Scientist: The target is a HotDog ACOT-type domain-containing protein from Methylobacterium: MSQMDLAGGTFVAQRAQGRVVTVSIDAMRFLRPISVGDEVSCYCTLHEEGETSLAVKVEIWVRERSGRNPEKVTEGVLTSVALDDDGKPRSLRGINQS

The starting antibody Fv is: VH: EVQLVESGGGLVQPGGSLRLSCAASGFTDIKGSDHWVRQAPGKGLEWVGLIYPLVGYPIYDPKFQDRATISADNSKNTAYLQMNSLRAEDTAVYYCARILSFGPHYWGQGTLVTVSS VL: DIQMTQSPSSLSASVGDRVTITCRASRDIDGYLNWYQQKPGKAPKVLIYYADILYEGVPSRFSGSGSGTDYTLTISSLQPEDFATYYCLQHYKKPRTFGQGTKVEIK

Where does it sit?

Colleague: The heavy chain meets the target strand around V23 and I25, plus T52, T79, V81 and P89. The light chain covers A27, R29, H47, E48, E75 and V77. H: and L: mark the antibody's chains, target residues have no prefix, and numbering is sequential along each chain. All structures and binding changes here come from computational modelling rather than measurement.

Scientist: Take H:K31F/H:I99N/L:Y32L/L:K93R. H:K31 rests on V23, H:I99 has no stable contact, L:Y32 meets H47 and V77, and L:K93 hydrogen-bonds to H47's backbone and touches E48. What's your best estimate for binding?

Colleague: It strengthens, by this estimate, making this the current lead. H:F31 spreads across T22 through I25, and H:N99 hydrogen-bonds to D26's backbone. L:L32 keeps only V77, and L:R93 behaves like the lysine. H:S101 trades its bond to I25 for a backbone bond with M28. Broader cover of the strand may help, though no change is isolated.

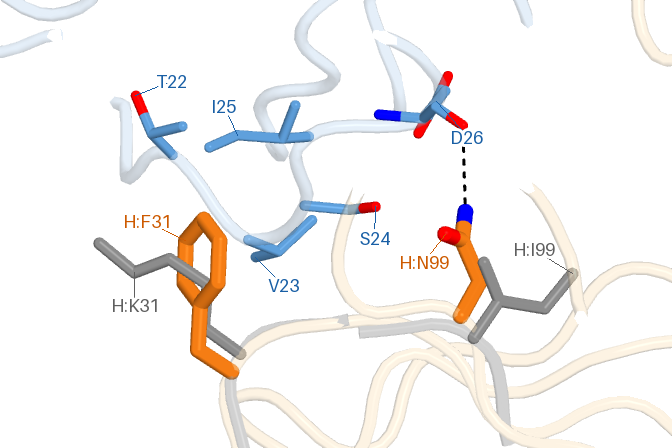
H:K31F and H:I99N beside target T22 through D26, with old side chains gray, new ones orange and the target blue. These views use one predicted model apiece and draw its polar contacts as dashes; the description keeps to bonds found in a majority of the models.

Scientist: H:G32 pairs backbones with V23, H:G103 grazes D26, L:D30 salt-bridges K57, and L:L32 touches V77. Is H:G32Y/H:G103A/L:D30E/L:L32W likely to make the binder stickier?

Colleague: No, likely far less sticky. L:E30 keeps the bridge and L:W32 adds A27 and H47, but the backbone bonds to V23, D26 and M28 vanish. Tyrosine may not fit where glycine hugs the strand.

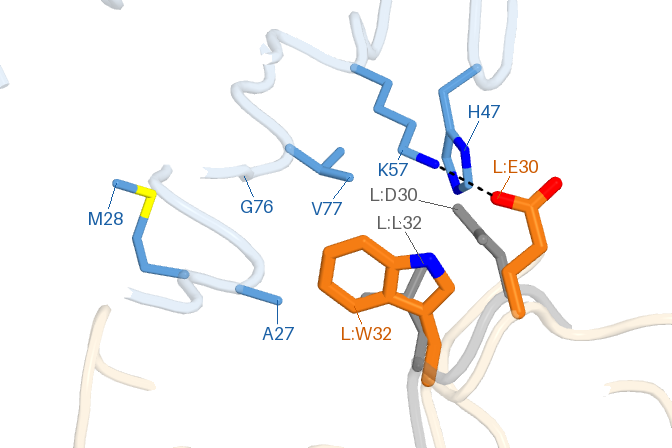
L:L32W and L:D30E near target A27, H47, K57 and V77.

Scientist: H:V55 nestles against V23, V81 and P89, H:I59 brushes S53, L:L32 meets V77, and L:K94 pairs with E48. Is H:V55F/H:I59N/L:L32Y/L:K94R bad news for binding?

Colleague: Yes, predicted binding suffers badly, and no reliable placement emerges. Phenylalanine might overcrowd the valine's hydrophobic spot.

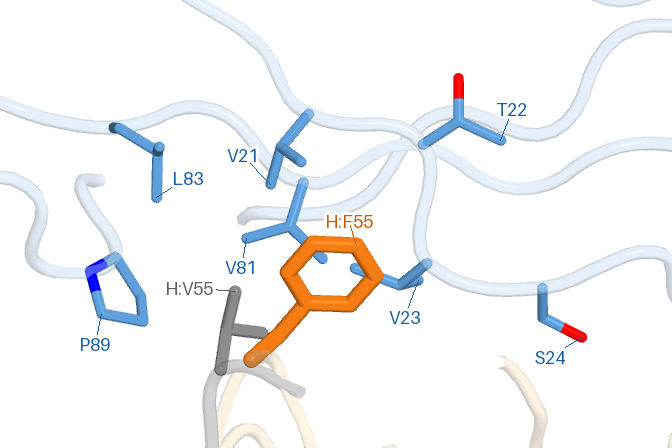
H:V55F overlaid on the earlier pose, near target V23, V81 and P89.

Scientist: Does H:G32S/H:Y57S/L:L32F leave binding intact? H:G32 bonds to V23, H:Y57 lies against T52 and P89, and L:L32 against V77.

Colleague: No, it is expected to impair binding severely. H:S32 keeps its backbone bond and L:F32 adds H47. H:S57 hydrogen-bonds to T52 but leaves P89, and the bonds to D26 and M28 go. A small polar group may be a poor substitute for the ring's packing.

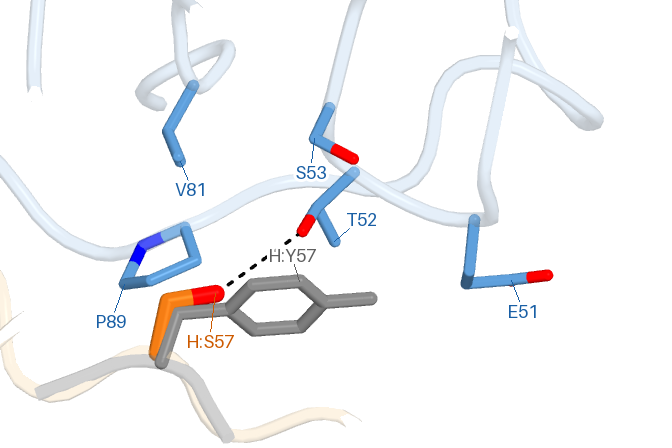
H:Y57S near target T52, V81 and P89.

Scientist: L:D52 salt-bridges R29, H:G103 skims D26, and L:R96 skims D26 and E48. Is H:G103Y/L:D52T/L:R96K predicted to bind more strongly?

Colleague: No, it appears comparable, so the lead stays. The bridge and the bonds to D26 and M28 disappear, while H:Y57 gains V81 and H:F102 gains M1 and M28. That packing may compensate, and those polar links don't seem indispensable.

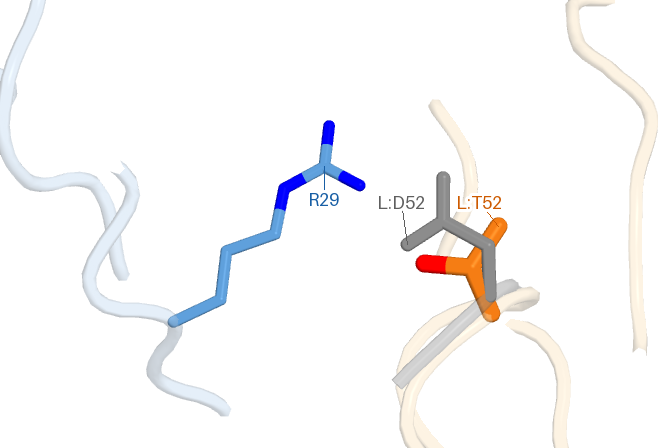
L:D52T beside target R29.

Scientist: H:S33 brushes S24, H:V55 fills its hydrophobic spot, L:Y50 spans A27, M28, R29 and E75, and L:I53 leans on R29. Does H:S33N/H:V55I/L:Y50D/L:I53K favour binding or disfavour it?

Colleague: The prediction strongly disfavours it and gives no trustworthy arrangement. Aspartate near E75 and lysine near R29 could both bring like charges together, besides removing packing surface.

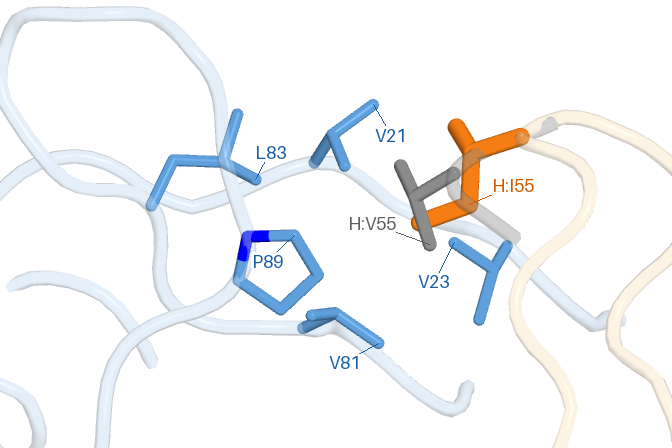
H:V55I near target V23, V81 and P89.

Scientist: H:Y57 covers T52 and P89, H:N99 bonds to D26, and L:R96 lies near D26 and E48. What's your estimate for H:Y57R/H:N99G/L:R96E?

Colleague: Binding weakens greatly, by this estimate, with the docking left uncertain. Glutamate beside acidic target residues may be repelled, and glycine lacks asparagine's hydrogen-bonding side chain.

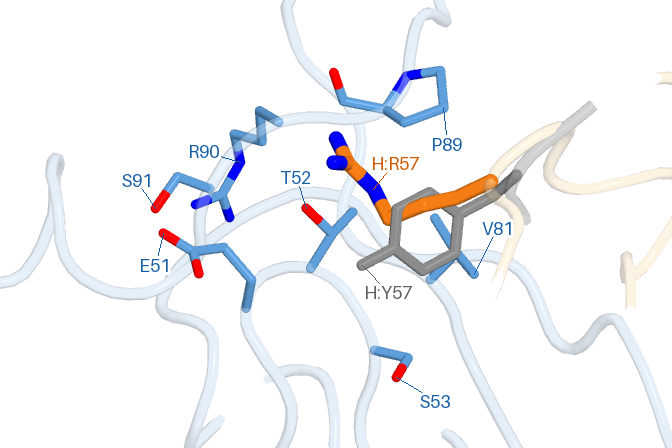
H:Y57R overlaid on the earlier pose, near target T52, V81 and P89.

Scientist: Is L:Y50A/L:I53R/L:Y92G/L:R96Y likely to be stickier? L:Y50 and L:I53 flank R29, L:Y92 rests on H47 and bonds to it through its backbone, and L:R96 grazes D26 and E48.

Colleague: No, likely much less sticky. L:A50 keeps A27 and R29 but loses M28 and E75. L:G92 retains only the backbone bond, and L:R53 and L:Y96 find no lasting partner. The missing rings probably leave too little surface in contact.

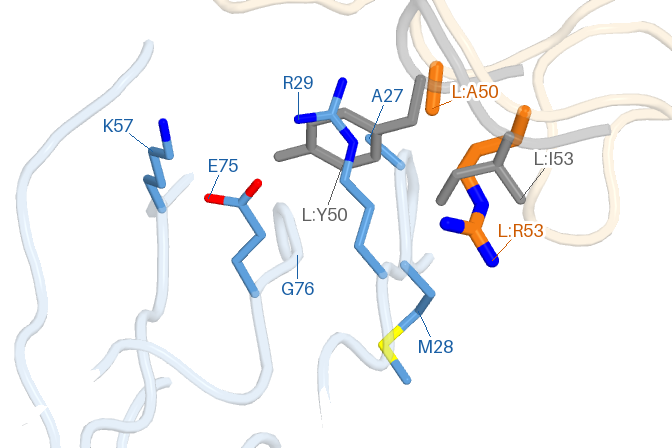
L:Y50A and L:I53R near target A27, M28, R29 and E75.

Scientist: H:V55 touches V23, V81 and P89, H:S101 meets I25 and pairs backbones with M28, and L:Y50 reaches from A27 to E75. Is H:V55W/H:S101M/L:Y50E bad news?

Colleague: Yes, modelled binding falls steeply, without a dependable complex. Crowding by the larger heavy-chain residues and an acid near E75 are both plausible causes.

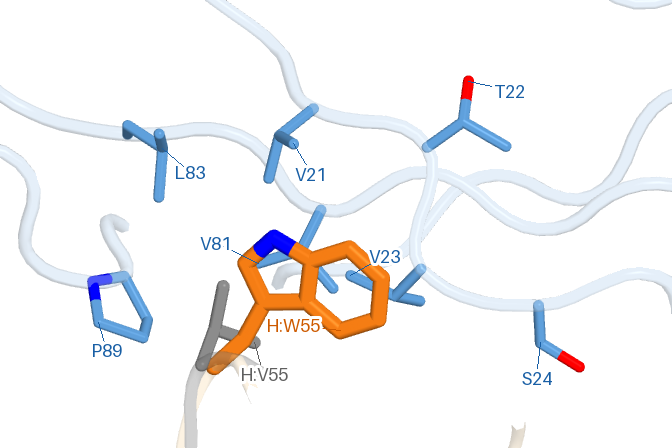
H:V55W overlaid on the earlier pose, near target V23, V81 and P89.

Scientist: H:Y57 sits on T52 and P89, L:G31 has no regular partner, and L:R93 engages H47 and E48. Does H:Y57L/L:G31S/L:R93K leave binding intact?

Colleague: Yes, essentially untouched in the prediction, so the lead remains. H:L57 shifts to V81, L:S31 brushes R29, and L:K93 keeps E48 but loses the H47 bond. Hydrophobic packing may suffice at H:57, even without a ring.

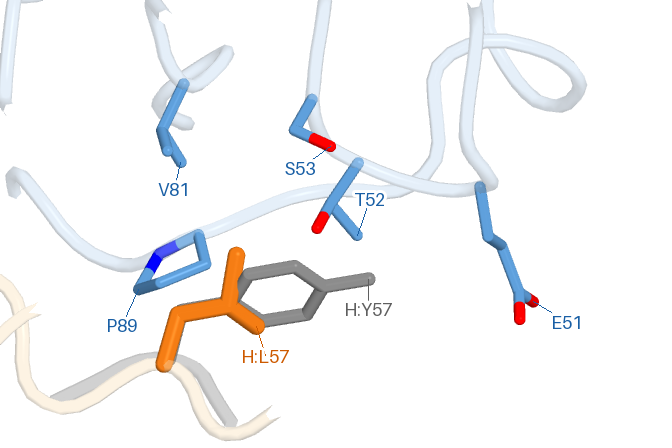
H:Y57L near target T52, V81 and P89.

Scientist: H:F31 covers T22 through I25, L:D30 pairs with K57, and L:Y50 covers A27 through R29 and E75. Is H:F31L/L:D30Y/L:Y50T predicted to bind more strongly?

Colleague: No, it appears to bind far more weakly. H:L31 reaches only V23 and S24, L:Y30 forfeits the salt bridge, and L:T50 keeps just A27 and a backbone bond to R29. Each site gives something up, so the cost may be shared.

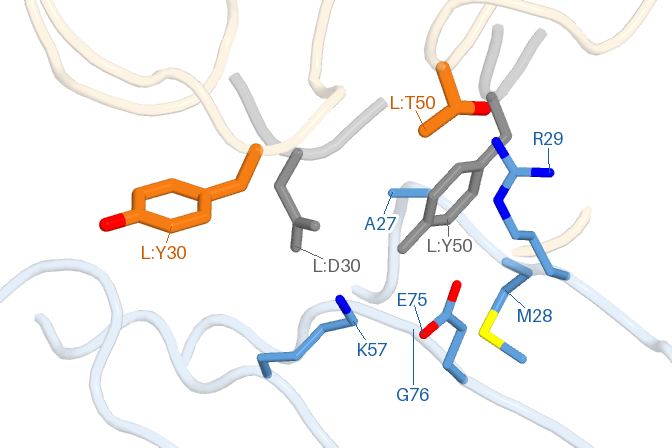
L:Y50T and L:D30Y near target A27, R29, K57 and E75.

Scientist: H:Y52 lies on V23, S24 and T79, H:V55 and H:Y57 extend that patch to P89, and L:I53 touches R29. Does H:Y52N/H:V55I/H:Y57N/L:I53D favour binding?

Colleague: It is predicted to disfavour it heavily, and the binder's position becomes unclear. Small polar asparagines probably cover this largely hydrophobic patch poorly.

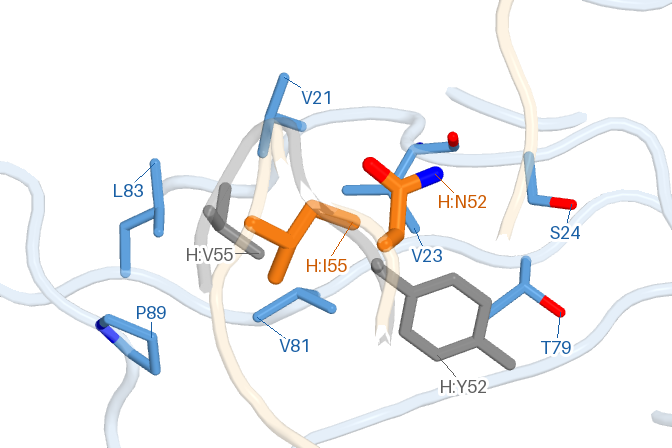
H:V55I and H:Y52N overlaid on the earlier pose, near target V23, S24, T79 and V81.

Scientist: H:S33 grazes S24, H:L100 grazes I25, and L:Y50 and L:I53 both press on R29. How would you estimate H:S33L/H:L100T/L:Y50S/L:I53V?

Colleague: Binding weakens sharply, by this estimate. L:S50 keeps only R29, and the other new side chains make little or no contact. H:G32 and H:L54 let go of V23, and the D26 bond breaks. H:S101 gains A27 and H:F102 gains M28 and F30, suggesting the heavy chain shifts along the strand.

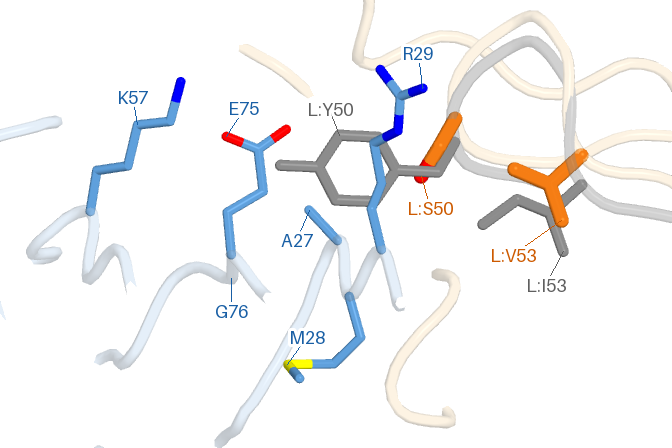
L:Y50S and L:I53V near target A27, R29 and E75.

Scientist: H:S101 meets I25 and M28, L:Y50 stretches from A27 to E75, and L:Y92 holds H47. Is H:S101V/L:Y50E/L:Y92H likely to be stickier?

Colleague: No, likely far less so. L:H92 preserves the H47 contacts, but H:V101 loses the M28 bond and L:E50 abandons M28 and E75. The D26 bond and L:L32's hold on V77 also go. Losing the broad L:Y50 ring is again a suspect.

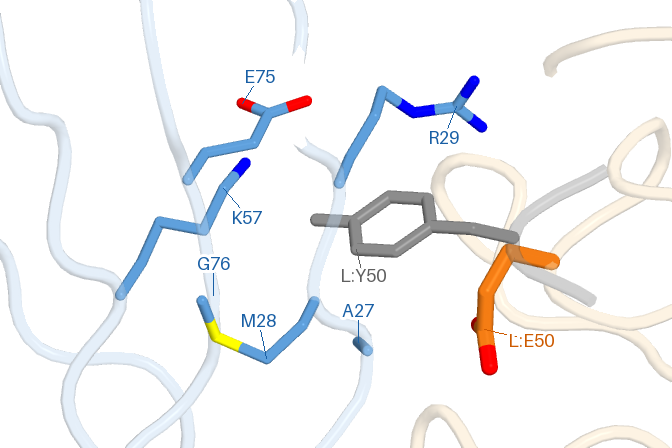
L:Y50E near target A27, M28, R29 and E75.

Scientist: H:L54 touches V23, H:Y57 meets T52 and P89, H:S101 meets I25 and M28, and H:G103 skims D26. Is H:L54P/H:Y57L/H:S101W/H:G103R bad news?

Colleague: Yes, predicted binding drops a long way, with no convincing fit. H:Y57L was tolerated before, so suspicion falls more on proline distorting its loop or on added bulk against the strand.

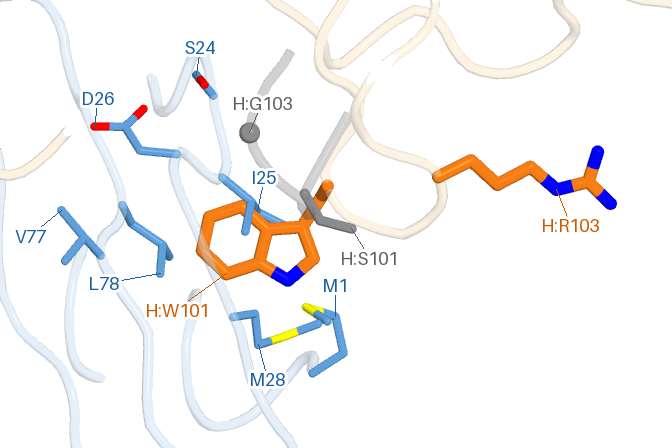
H:S101W and H:G103R overlaid on the earlier pose, near target I25, D26 and M28.

Scientist: H:H105 and L:G31 have no stable contacts, and L:I53 leans on R29. Does H:H105E/L:G31L/L:I53S leave binding intact?

Colleague: Yes, and it is predicted to improve it, giving a new lead. H:E105 stays off the target, while L:L31 and L:S53 only graze R29, so their contacts don't explain the gain. Elsewhere H:G103 pairs backbones with D26, H:N99 settles against D26 and H:F102 against M28, though H:S101 leaves I25. The heavy-chain loop may be better seated.

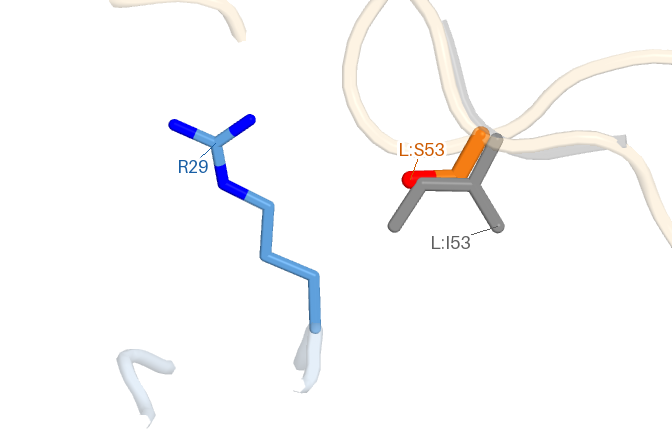
L:I53S beside target R29.

Scientist: Which design comes out best overall?

Colleague: That one, carrying H:K31F/H:I99N/H:H105E/L:G31L/L:Y32L/L:I53S/L:K93R. Its interface is modelled confidently, and its predicted binding is far better than the start's.

Its sequence is: VH: EVQLVESGGGLVQPGGSLRLSCAASGFTDIFGSDHWVRQAPGKGLEWVGLIYPLVGYPIYDPKFQDRATISADNSKNTAYLQMNSLRAEDTAVYYCARNLSFGPEYWGQGTLVTVSS VL: DIQMTQSPSSLSASVGDRVTITCRASRDIDLLLNWYQQKPGKAPKVLIYYADSLYEGVPSRFSGSGSGTDYTLTISSLQPEDFATYYCLQHYRKPRTFGQGTKVEIK

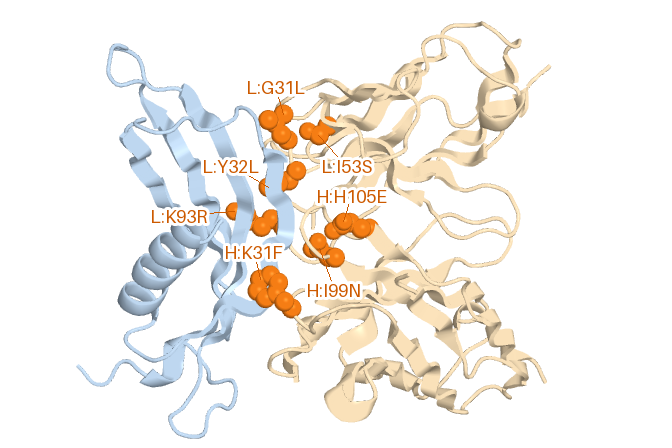
The whole final complex, with the target pale blue, the binder pale orange and side chains that differ from the start as orange spheres.

Scientist: So what does this target want from a binder?

Colleague: The predictions favour close cover of the strand from T22 to R29. That means aromatics at H:F31, H:Y52, H:F102 and L:Y50, with small residues at H:G32 and H:S101 where backbones pair. H:N99 and H:G103 add hydrogen bonds to D26. The patch around V23, V81 and P89 suits a compact H:V55, with tyrosine or leucine at H:57.

On the light chain, L:L32 covers V77, L:Y92 covers H47, and complementary charges meet the target: L:D30 with K57, L:K94 with E48, L:R96 with D26, and the apparently more dispensable L:D52 with R29.

Avoid replacing L:Y50, enlarging H:G32, H:V55 or H:S101, or putting strongly polar residues at H:57. Every variant doing so is predicted to bind far worse, although each carries other changes too, so none of these is established alone.